Mutations in a minibinder against a nematode F-box associated protein

The target was an F-box associated domain-containing protein from Caenorhabditis nigoni.

Target sequence: MFHLDNVKQIIPKCRRLHIKENCSKELTKMAFLKLAPMAEKVEVRKNIFDSETDISKFLALNLNSVSFNDWRKPFELELNDLLVANIGNLSIQTANITEKKLNRFLKLWMKGNHTFYRPKSIELSFRNEMNREEVFKGIKCEAVPDDEYWGILKRRDGKKLIILPAGNFILIKFQRT

Starting binder: DRDRDRDDRDRDDDRREYRRLYRRYRREFREARRNGRRPDFTIPIDEIVFKVVIDVLAELAAE

Here is the predicted structure of the unmutated complex.
Amino acid sequence: MFHLDNVKQIIPKCRRLHIKENCSKELTKMAFLKLAPMAEKVEVRKNIFDSETDISKFLALNLNSVSFNDWRKPFELELNDLLVANIGNLSIQTANITEKKLNRFLKLWMKGNHTFYRPKSIELSFRNEMNREEVFKGIKCEAVPDDEYWGILKRRDGKKLIILPAGNFILIKFQRT
Amino acid sequence: DRDRDRDDRDRDDDRREYRRLYRRYRREFREARRNGRRPDFTIPIDEIVFKVVIDVLAELAAE
């Protein structure tokens, strides 16, 4: 029997895997879990997540770039889903997560206890505008010169993130200066 | 039986599409393996393409 966990040894990674919105829930799940390692970027066009299919298990996979894109059914995100994320470049369109949970995520990242957080970027799109003040409440944030919309959060160990909460989306970039 | 005849026609179309895609992906993946280069294309997954890709990868793994 063929073992798909060794697909990198069979062929080099392809550029992109596009899992179409007309795939069934089961096909989407199988294609992602079996074939995502074969691609540099994976796009999933159907929200398959519910009480039986946990998004945190997908976000925790060691993948380079993944885009979850289903405007019709927003992706429900809990704080832990962001904390366990292990995808280098993650994009979710659209997401449903509160300002309070985002604020808590940022605070926990700031307190990081020297753990390596693998994501390099996280982009979340929302149906409604995010309240910038609630996202940053209680967070020491420096403005980027010449672009006041970007915030810089610095950890005591020197790690930084740059965050742009712009209307109905948030872009976070994690830097290892 | 009309429903049976329609199902048989759809099945034949799927078999032809499967063979066409199998030959295509087999060629592409063999070339990528031979050259050591990342296939520079997007794989659009649907039910037939998924089965084709799995079967081609199984063939290449057995070589």
């Amino acid at each position: 029997m063929f073992h798909l966990d060794n697909v990198k040894q069979i062929i080099p990674k392809c550029r992109r895997l596009h899992i179409k919105e007309n795939c069934s829930k089961e096909l989407t799940k199988m294609a992602f879990l079996k074939l995502a390692p074969m691609a540099e970027k994976v796009e999933v066009r159907k929200n398959i997540f519910d009480s039986e299919t946990d998004i945190s298990k997908f976000l925790a996979l060691n993948l380079n770039s993944v885009s979850f894109n289903d405007w019709r059914k927003p992706f429900e995100l809990e704080l832990n889903d962001l904390l366990v994320a292990n995808i280098g470049n993650l994009s979710i369109q659209t997401a449903n997560i509160t300002e309070k949970k985002l604020n808590r995520f940022l605070k926990l990242w700031m307190k990081g206890n020297h753990t390596f957080y693998r994501p390099k970027s996280i982009e979340l799109s929302f149906r409604n505008e995010m309240n910038r003040e609630e996202v940053f409440k209680g967070i020491k944030c420096e403005a980027v010169p010449d672009d006041e919309y970007w915030g810089i959060l610095k950890r005591r160990d020197g790690k930084k993130l740059i965050i742009l909460p712009a209307g109905n989306f948030i872009l976070i970039k994690f830097q290892r200066t | 039986d009309r429903d049976r005849d329609r199902d048989d026609r759809d099945r034949d179309d799927d078999r032809r599409e499967y063979r066409r895609l199998y030959r295509r992906y087999r060629r592409e993946f063999r070339e990528a393996r031979r050259n050591g280069r990342r296939p520079d294309f997007t794989i659009p997954i649907d039910e037939i393409v998924f089965k084709v890709v799995i079967d081609v990868l199984a063939e290449l793994a057995a070589e």

All structures and effects on binding described here are a model's predictions, not measurements.

Binding after the binder mutations I43F and L60A was predicted to be greatly reduced relative to the parent, meaning the best design so far. Binder Ile43 had packed against target Cys14 and Leu17 and made backbone hydrogen bonds to Arg16 and His18, while binder Leu60 had touched target Ile10. The mutant could not be placed reliably. Phenylalanine may have crowded the paired strands, but neither mutation was tested alone.

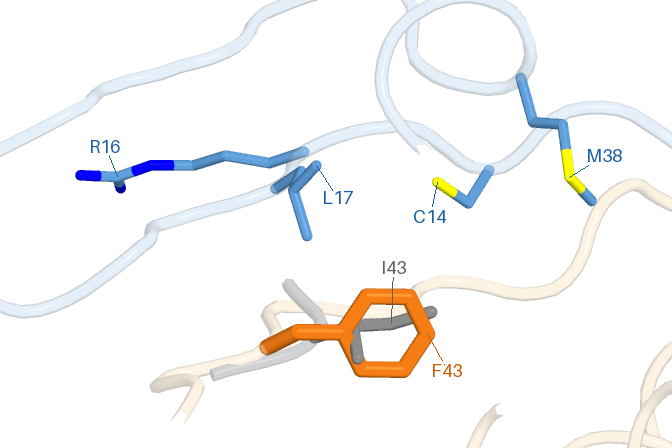
I43F, with the old side chain gray, the new one orange, and target Cys14, Arg16, Leu17 and Met38 blue. These views use one predicted model apiece and draw its polar contacts as dashes; only those that persist from model to model count as bonds in the text.

With A32S and P44E, the binder was predicted to hold the target more tightly. Both original residues had only grazed it. Ser32 now hydrogen-bonded to the backbone of target Lys13, and Glu44 lay against target His18 and hydrogen-bonded to it. Either new polar contact could have helped, and the pair became part of the parent.

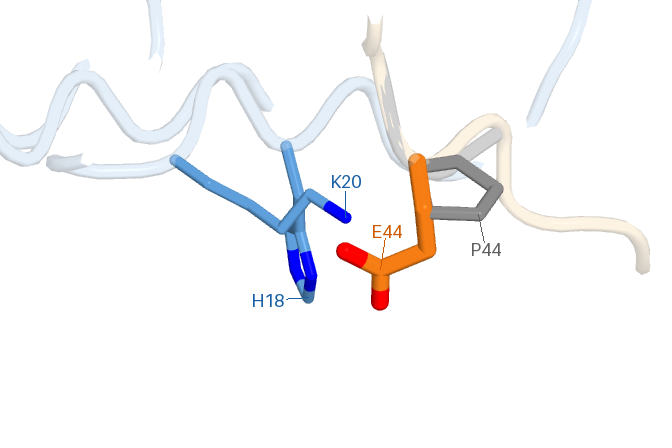
P44E beside target His18 and Lys20.

The R33L, D46S and F50A variant's predicted affinity was far lower than the parent's. Binder Phe50 had covered target Leu27, Met30, Ala31 and Leu35, a helical patch that alanine scarcely reached. Leu33 added a contact with target Pro12, and position 46 remained peripheral. The uncovered hydrophobic surface was the likeliest cause.

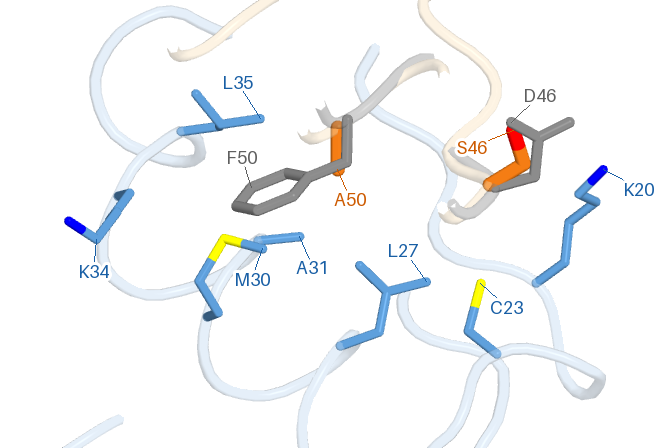
F50A and D46S near target Leu27, Met30, Ala31 and Leu35.

Predicted binding after P39G was essentially unchanged, and the parent was kept. In this binder loop, proline had packed on target Lys13 and Cys14, whereas glycine made backbone hydrogen bonds with Lys13 and Arg15. The two kinds of contact seemed to be an even trade.

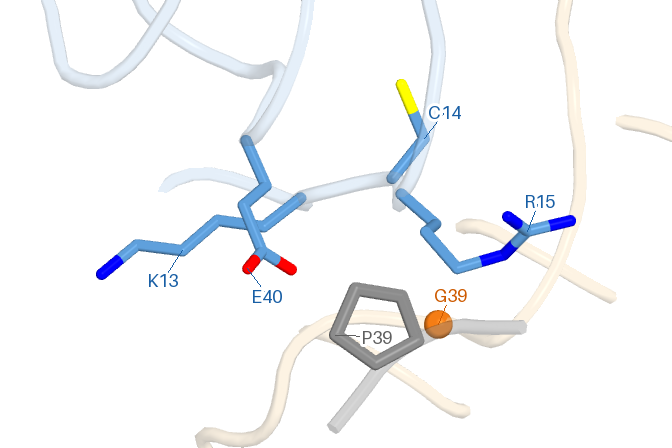
P39G near target Lys13, Cys14 and Arg15.

With P39D, F41I and T42Y, the binder was expected to bind much like the parent, which stayed in place. Asp39 made no lasting contact. On the binder's strand, Ile41 lost target Lys13 but kept Cys14 and added a backbone bond to Arg16, while Tyr42 reached both Arg15 and Arg16. Gains and losses may have cancelled.

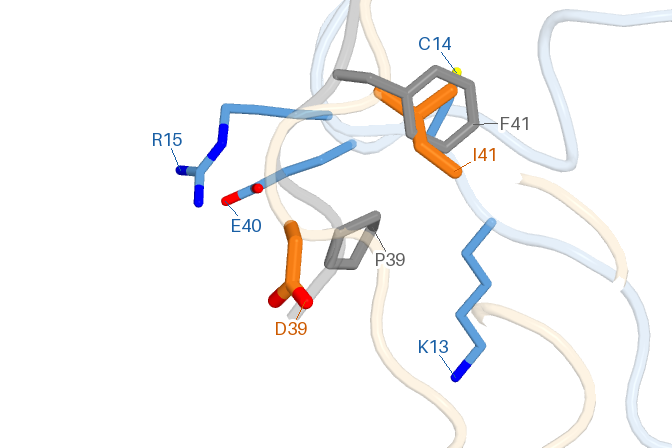
F41I and P39D near target Lys13, Cys14 and Arg15.

The R37K variant's modelled affinity was about the same as the parent's, and it was not adopted. Neither basic side chain engaged the target steadily from this loop position.

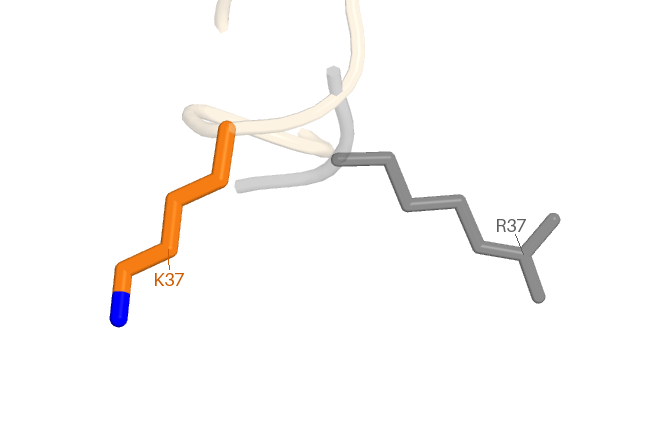
R37K, with no target residue near enough to be drawn.

Binding after R33Y was also predicted to be about unchanged. Arg33, in the binder's first helix, had rested on target Ile10, while tyrosine only brushed Lys13. The old contact apparently counted for little, although arginine was retained.

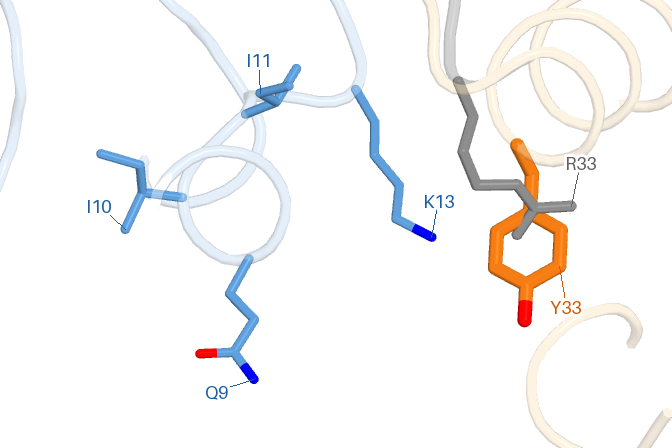
R33Y near target Ile10 and Lys13.

Given P39Y, F50Y and I54M, the binder was predicted to bind about as tightly as the parent, which was again kept. Tyr50 covered the same target residues as phenylalanine, consistent with an aromatic ring suiting that patch. Met54 touched target Leu35 as well as Lys34, whereas Tyr39 sat only loosely against the target loop.

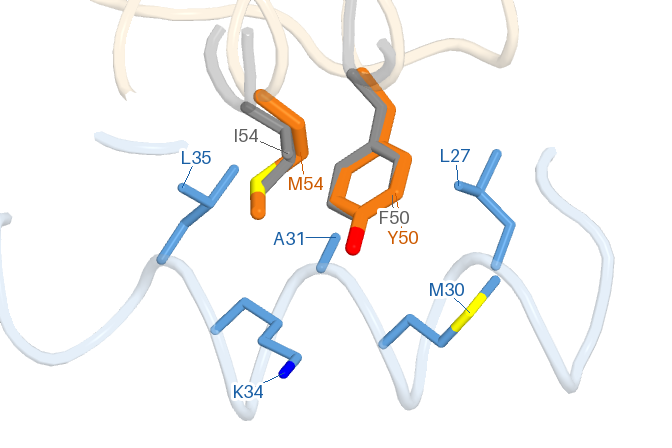
F50Y and I54M near target Leu27, Met30, Lys34 and Leu35.

The F29L variant's predicted affinity was higher, and it became the parent. In the binder's first helix, phenylalanine had touched target Pro12 and Met38, and leucine kept only Pro12. The contacts did not explain the gain, though the smaller side chain may have let the helix settle more comfortably.

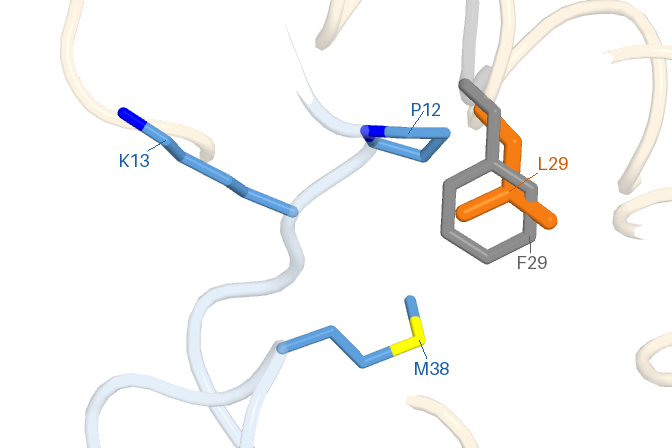
F29L near target Pro12 and Met38.

Predicted binding after L29M, F41M and E47D was reduced. Binder Met29 left target Pro12, Met41 kept its backbone bonds but stopped packing on target Lys13 and Cys14, and the shorter Asp47 hardly reached target Leu27. All three gave up packing, so none could be singled out.

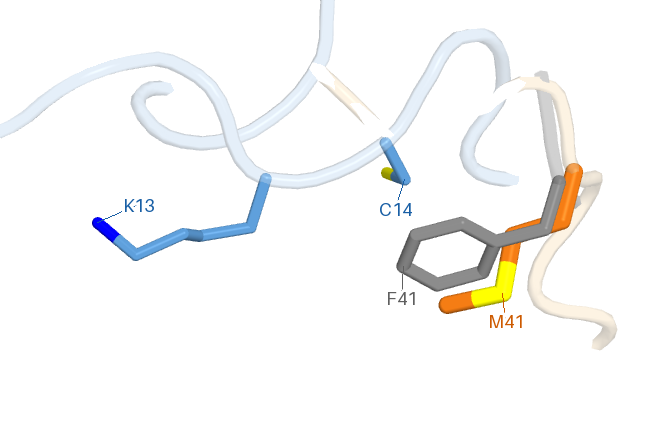
F41M beside target Lys13 and Cys14.

With R38A, the binder was predicted to bind more loosely. Binder Arg38 had formed a salt bridge with target Glu40, although it also lay near the like-charged Arg15. Alanine touched target Lys13, Cys14 and Glu40, while binder Phe41 lost its Lys13 contact and ceded its Arg15 backbone bond to binder Pro39. A methyl group probably offered too little to replace the salt bridge.

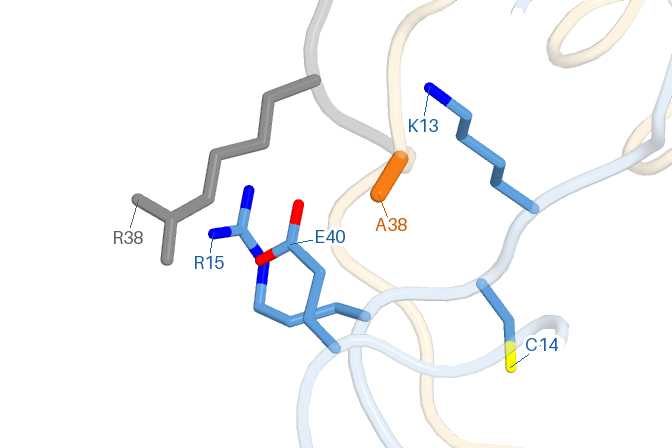
R38A near target Lys13, Cys14, Arg15 and Glu40.

The I43F, I45Q and L57E variant's expected affinity was far lower, and no dependable complex emerged. Besides enlarging position 43, it put polar groups on hydrophobic surfaces. Binder Ile45 had nestled among target Leu17, Ile19, Leu27 and Ala31, and binder Leu57 against Pro12 and Met38. The cost of stripping water from an amide and a carboxylate may have contributed.

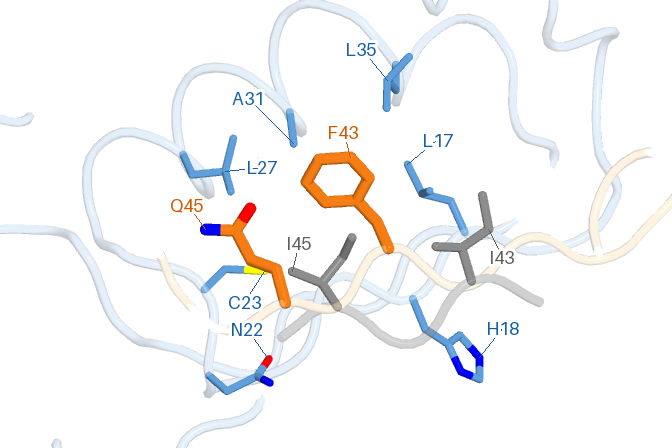
I43F and I45Q near target Leu17, His18, Leu27 and Ala31.

Binding after F41V and L57M was predicted to fall sharply. Binder Val41 lost its packing on target Lys13 and Cys14 and its backbone bond to Arg15, and binder Pro39 lost its packing too. Met57 kept target Met38 but exchanged Pro12 for Ile11. Since isoleucine had been tolerated at 41 in another combination, valine may have been just too small, though Met57 could have shared responsibility.

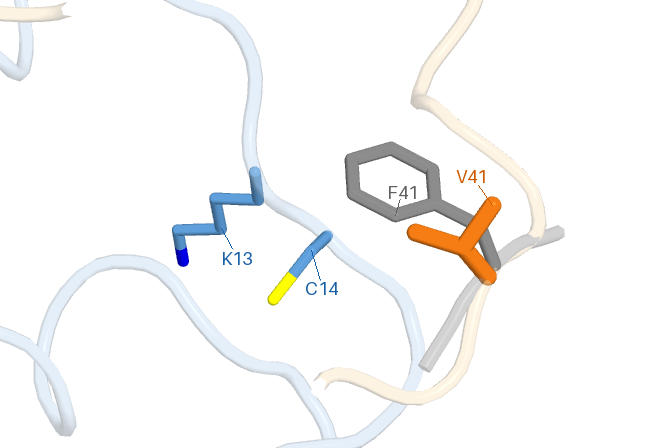
F41V beside target Lys13 and Cys14.

With E44Q and L57R, the binder was predicted to bind far more loosely, and its placement was uncertain. Glutamine removed the charge with which binder Glu44 paired with target Arg16 in this parent. Arginine brought a charge to where binder Leu57 had met target Pro12 and Met38. Either could have been costly.

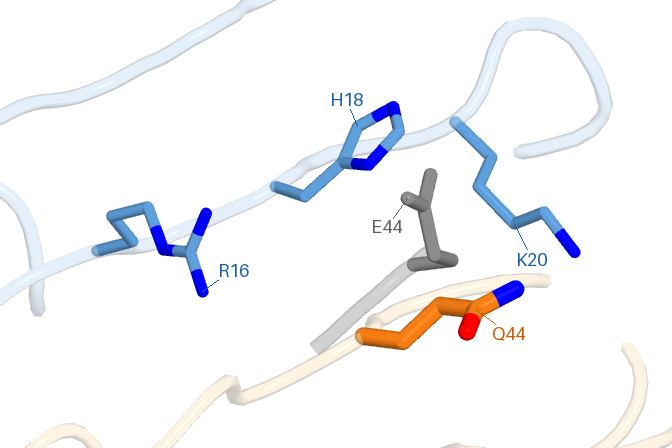
E44Q near target Arg16, His18 and Lys20.

The S32W variant's predicted affinity was far below the parent's. Tryptophan packed on target Ile11 and Pro12 but gave up serine's hydrogen bond to the Lys13 backbone, and binder Arg33 and Pro39 lost contacts with the same loop. The large ring probably disturbed a close fit that its new packing could not replace.

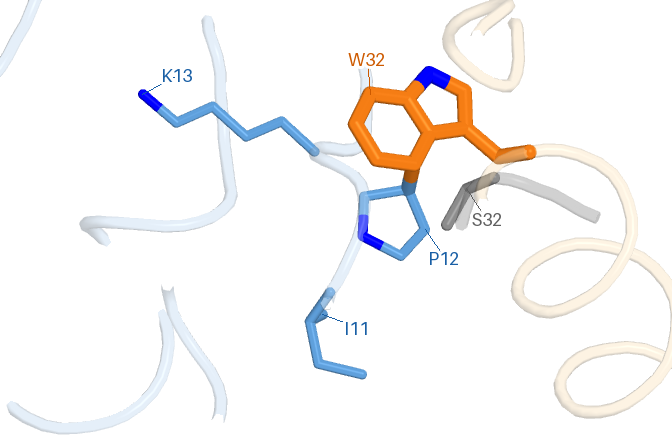
S32W near target Ile11, Pro12 and Lys13.

Predicted binding after L29P and I45V was greatly reduced. Binder Val45 kept isoleucine's contacts and added target Cys23. Pro29, however, lost target Pro12, and binder Ser32 and Arg33 lost their hydrogen bond and packing, respectively. Proline lacks the amide hydrogen that a helix needs, so distortion of the first helix was the likelier cause.

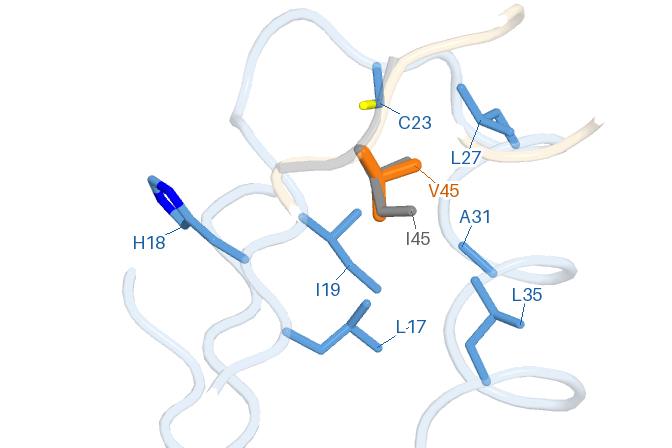
I45V among target Leu17, Ile19, Cys23, Leu27 and Ala31.

Carrying R33V, D46F and E47W, the binder was expected to bind far more loosely, and the model found no convincing arrangement. Binder Arg33 had touched target Ile10 and Pro12, Asp46 had skirted Cys23 and Leu27, and Glu47 had rested on Leu27. Two large rings may have crowded this edge, but there were no modelled contacts to confirm it.

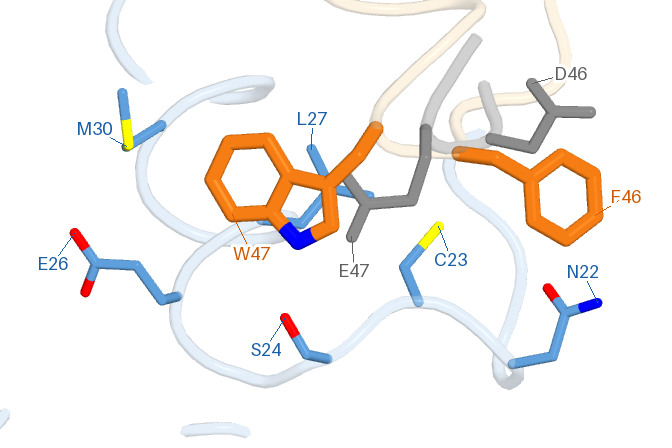
E47W and D46F near target Cys23, Ser24 and Leu27.

The R38I, P39G and I45V variant's predicted affinity was higher, and all three mutations were kept. Binder Ile38 gave up the salt bridge but packed on target Lys13, Cys14, Arg15 and Glu40, covering more than alanine had and avoiding arginine's repulsion with Arg15. Gly39 made backbone bonds to target Lys13 and Arg15, and Val45 again reached target Cys23. P39G alone had been neutral in an earlier parent, but the gain could not be assigned to one mutation.

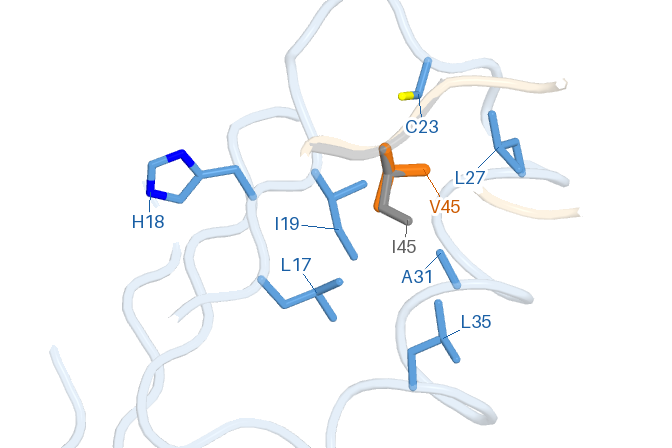
I45V among target Leu17, Ile19, Cys23, Leu27 and Ala31.

This last design was the best overall. It carried F29L, A32S, R38I, P39G, P44E and I45V, had a confidently modelled interface, and was predicted to bind far better than the starting binder.

Final binder: DRDRDRDDRDRDDDRREYRRLYRRYRRELRESRRNGRIGDFTIEVDEIVFKVVIDVLAELAAE

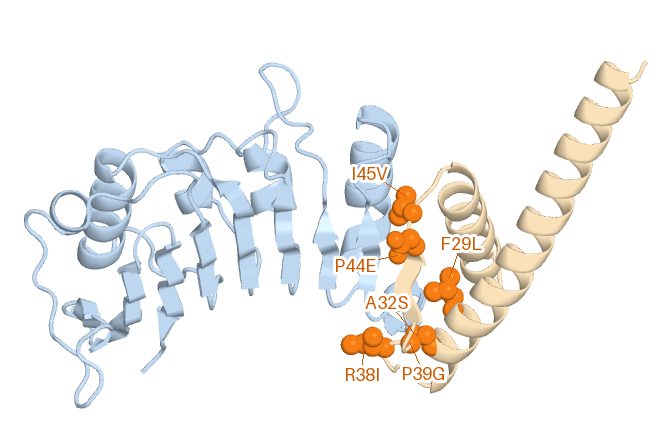
The final complex, with the target pale blue, the binder pale orange and the mutated side chains as orange spheres.

The predictions favored a binder whose residues 39 to 45 made backbone hydrogen bonds along the target from Lys13 to His18, supported by hydrophobic side chains: phenylalanine or perhaps isoleucine at 41, isoleucine at 43, and valine or isoleucine at 45. Acidic binder residues at 40 and 44 complemented target Arg15 and His18. The target's helical face was best met by an aromatic ring at binder position 50, with leucine at 57 against target Met38. Beside the target loop around Pro12 and Lys13, the preferred binder residues were leucine at 29, a small hydrogen-bonding serine at 32, and isoleucine at 38 together with glycine at 39. Binder positions 37 and 39 were otherwise permissive.

The predictions argued directly against tryptophan at binder position 32 and alanine at 38. On the weaker evidence of combined mutations, they also disfavored proline at 29, valine or methionine at 41, phenylalanine at 43, large rings at 46 and 47, alanine at 50, and polar or charged side chains at 45 and 57.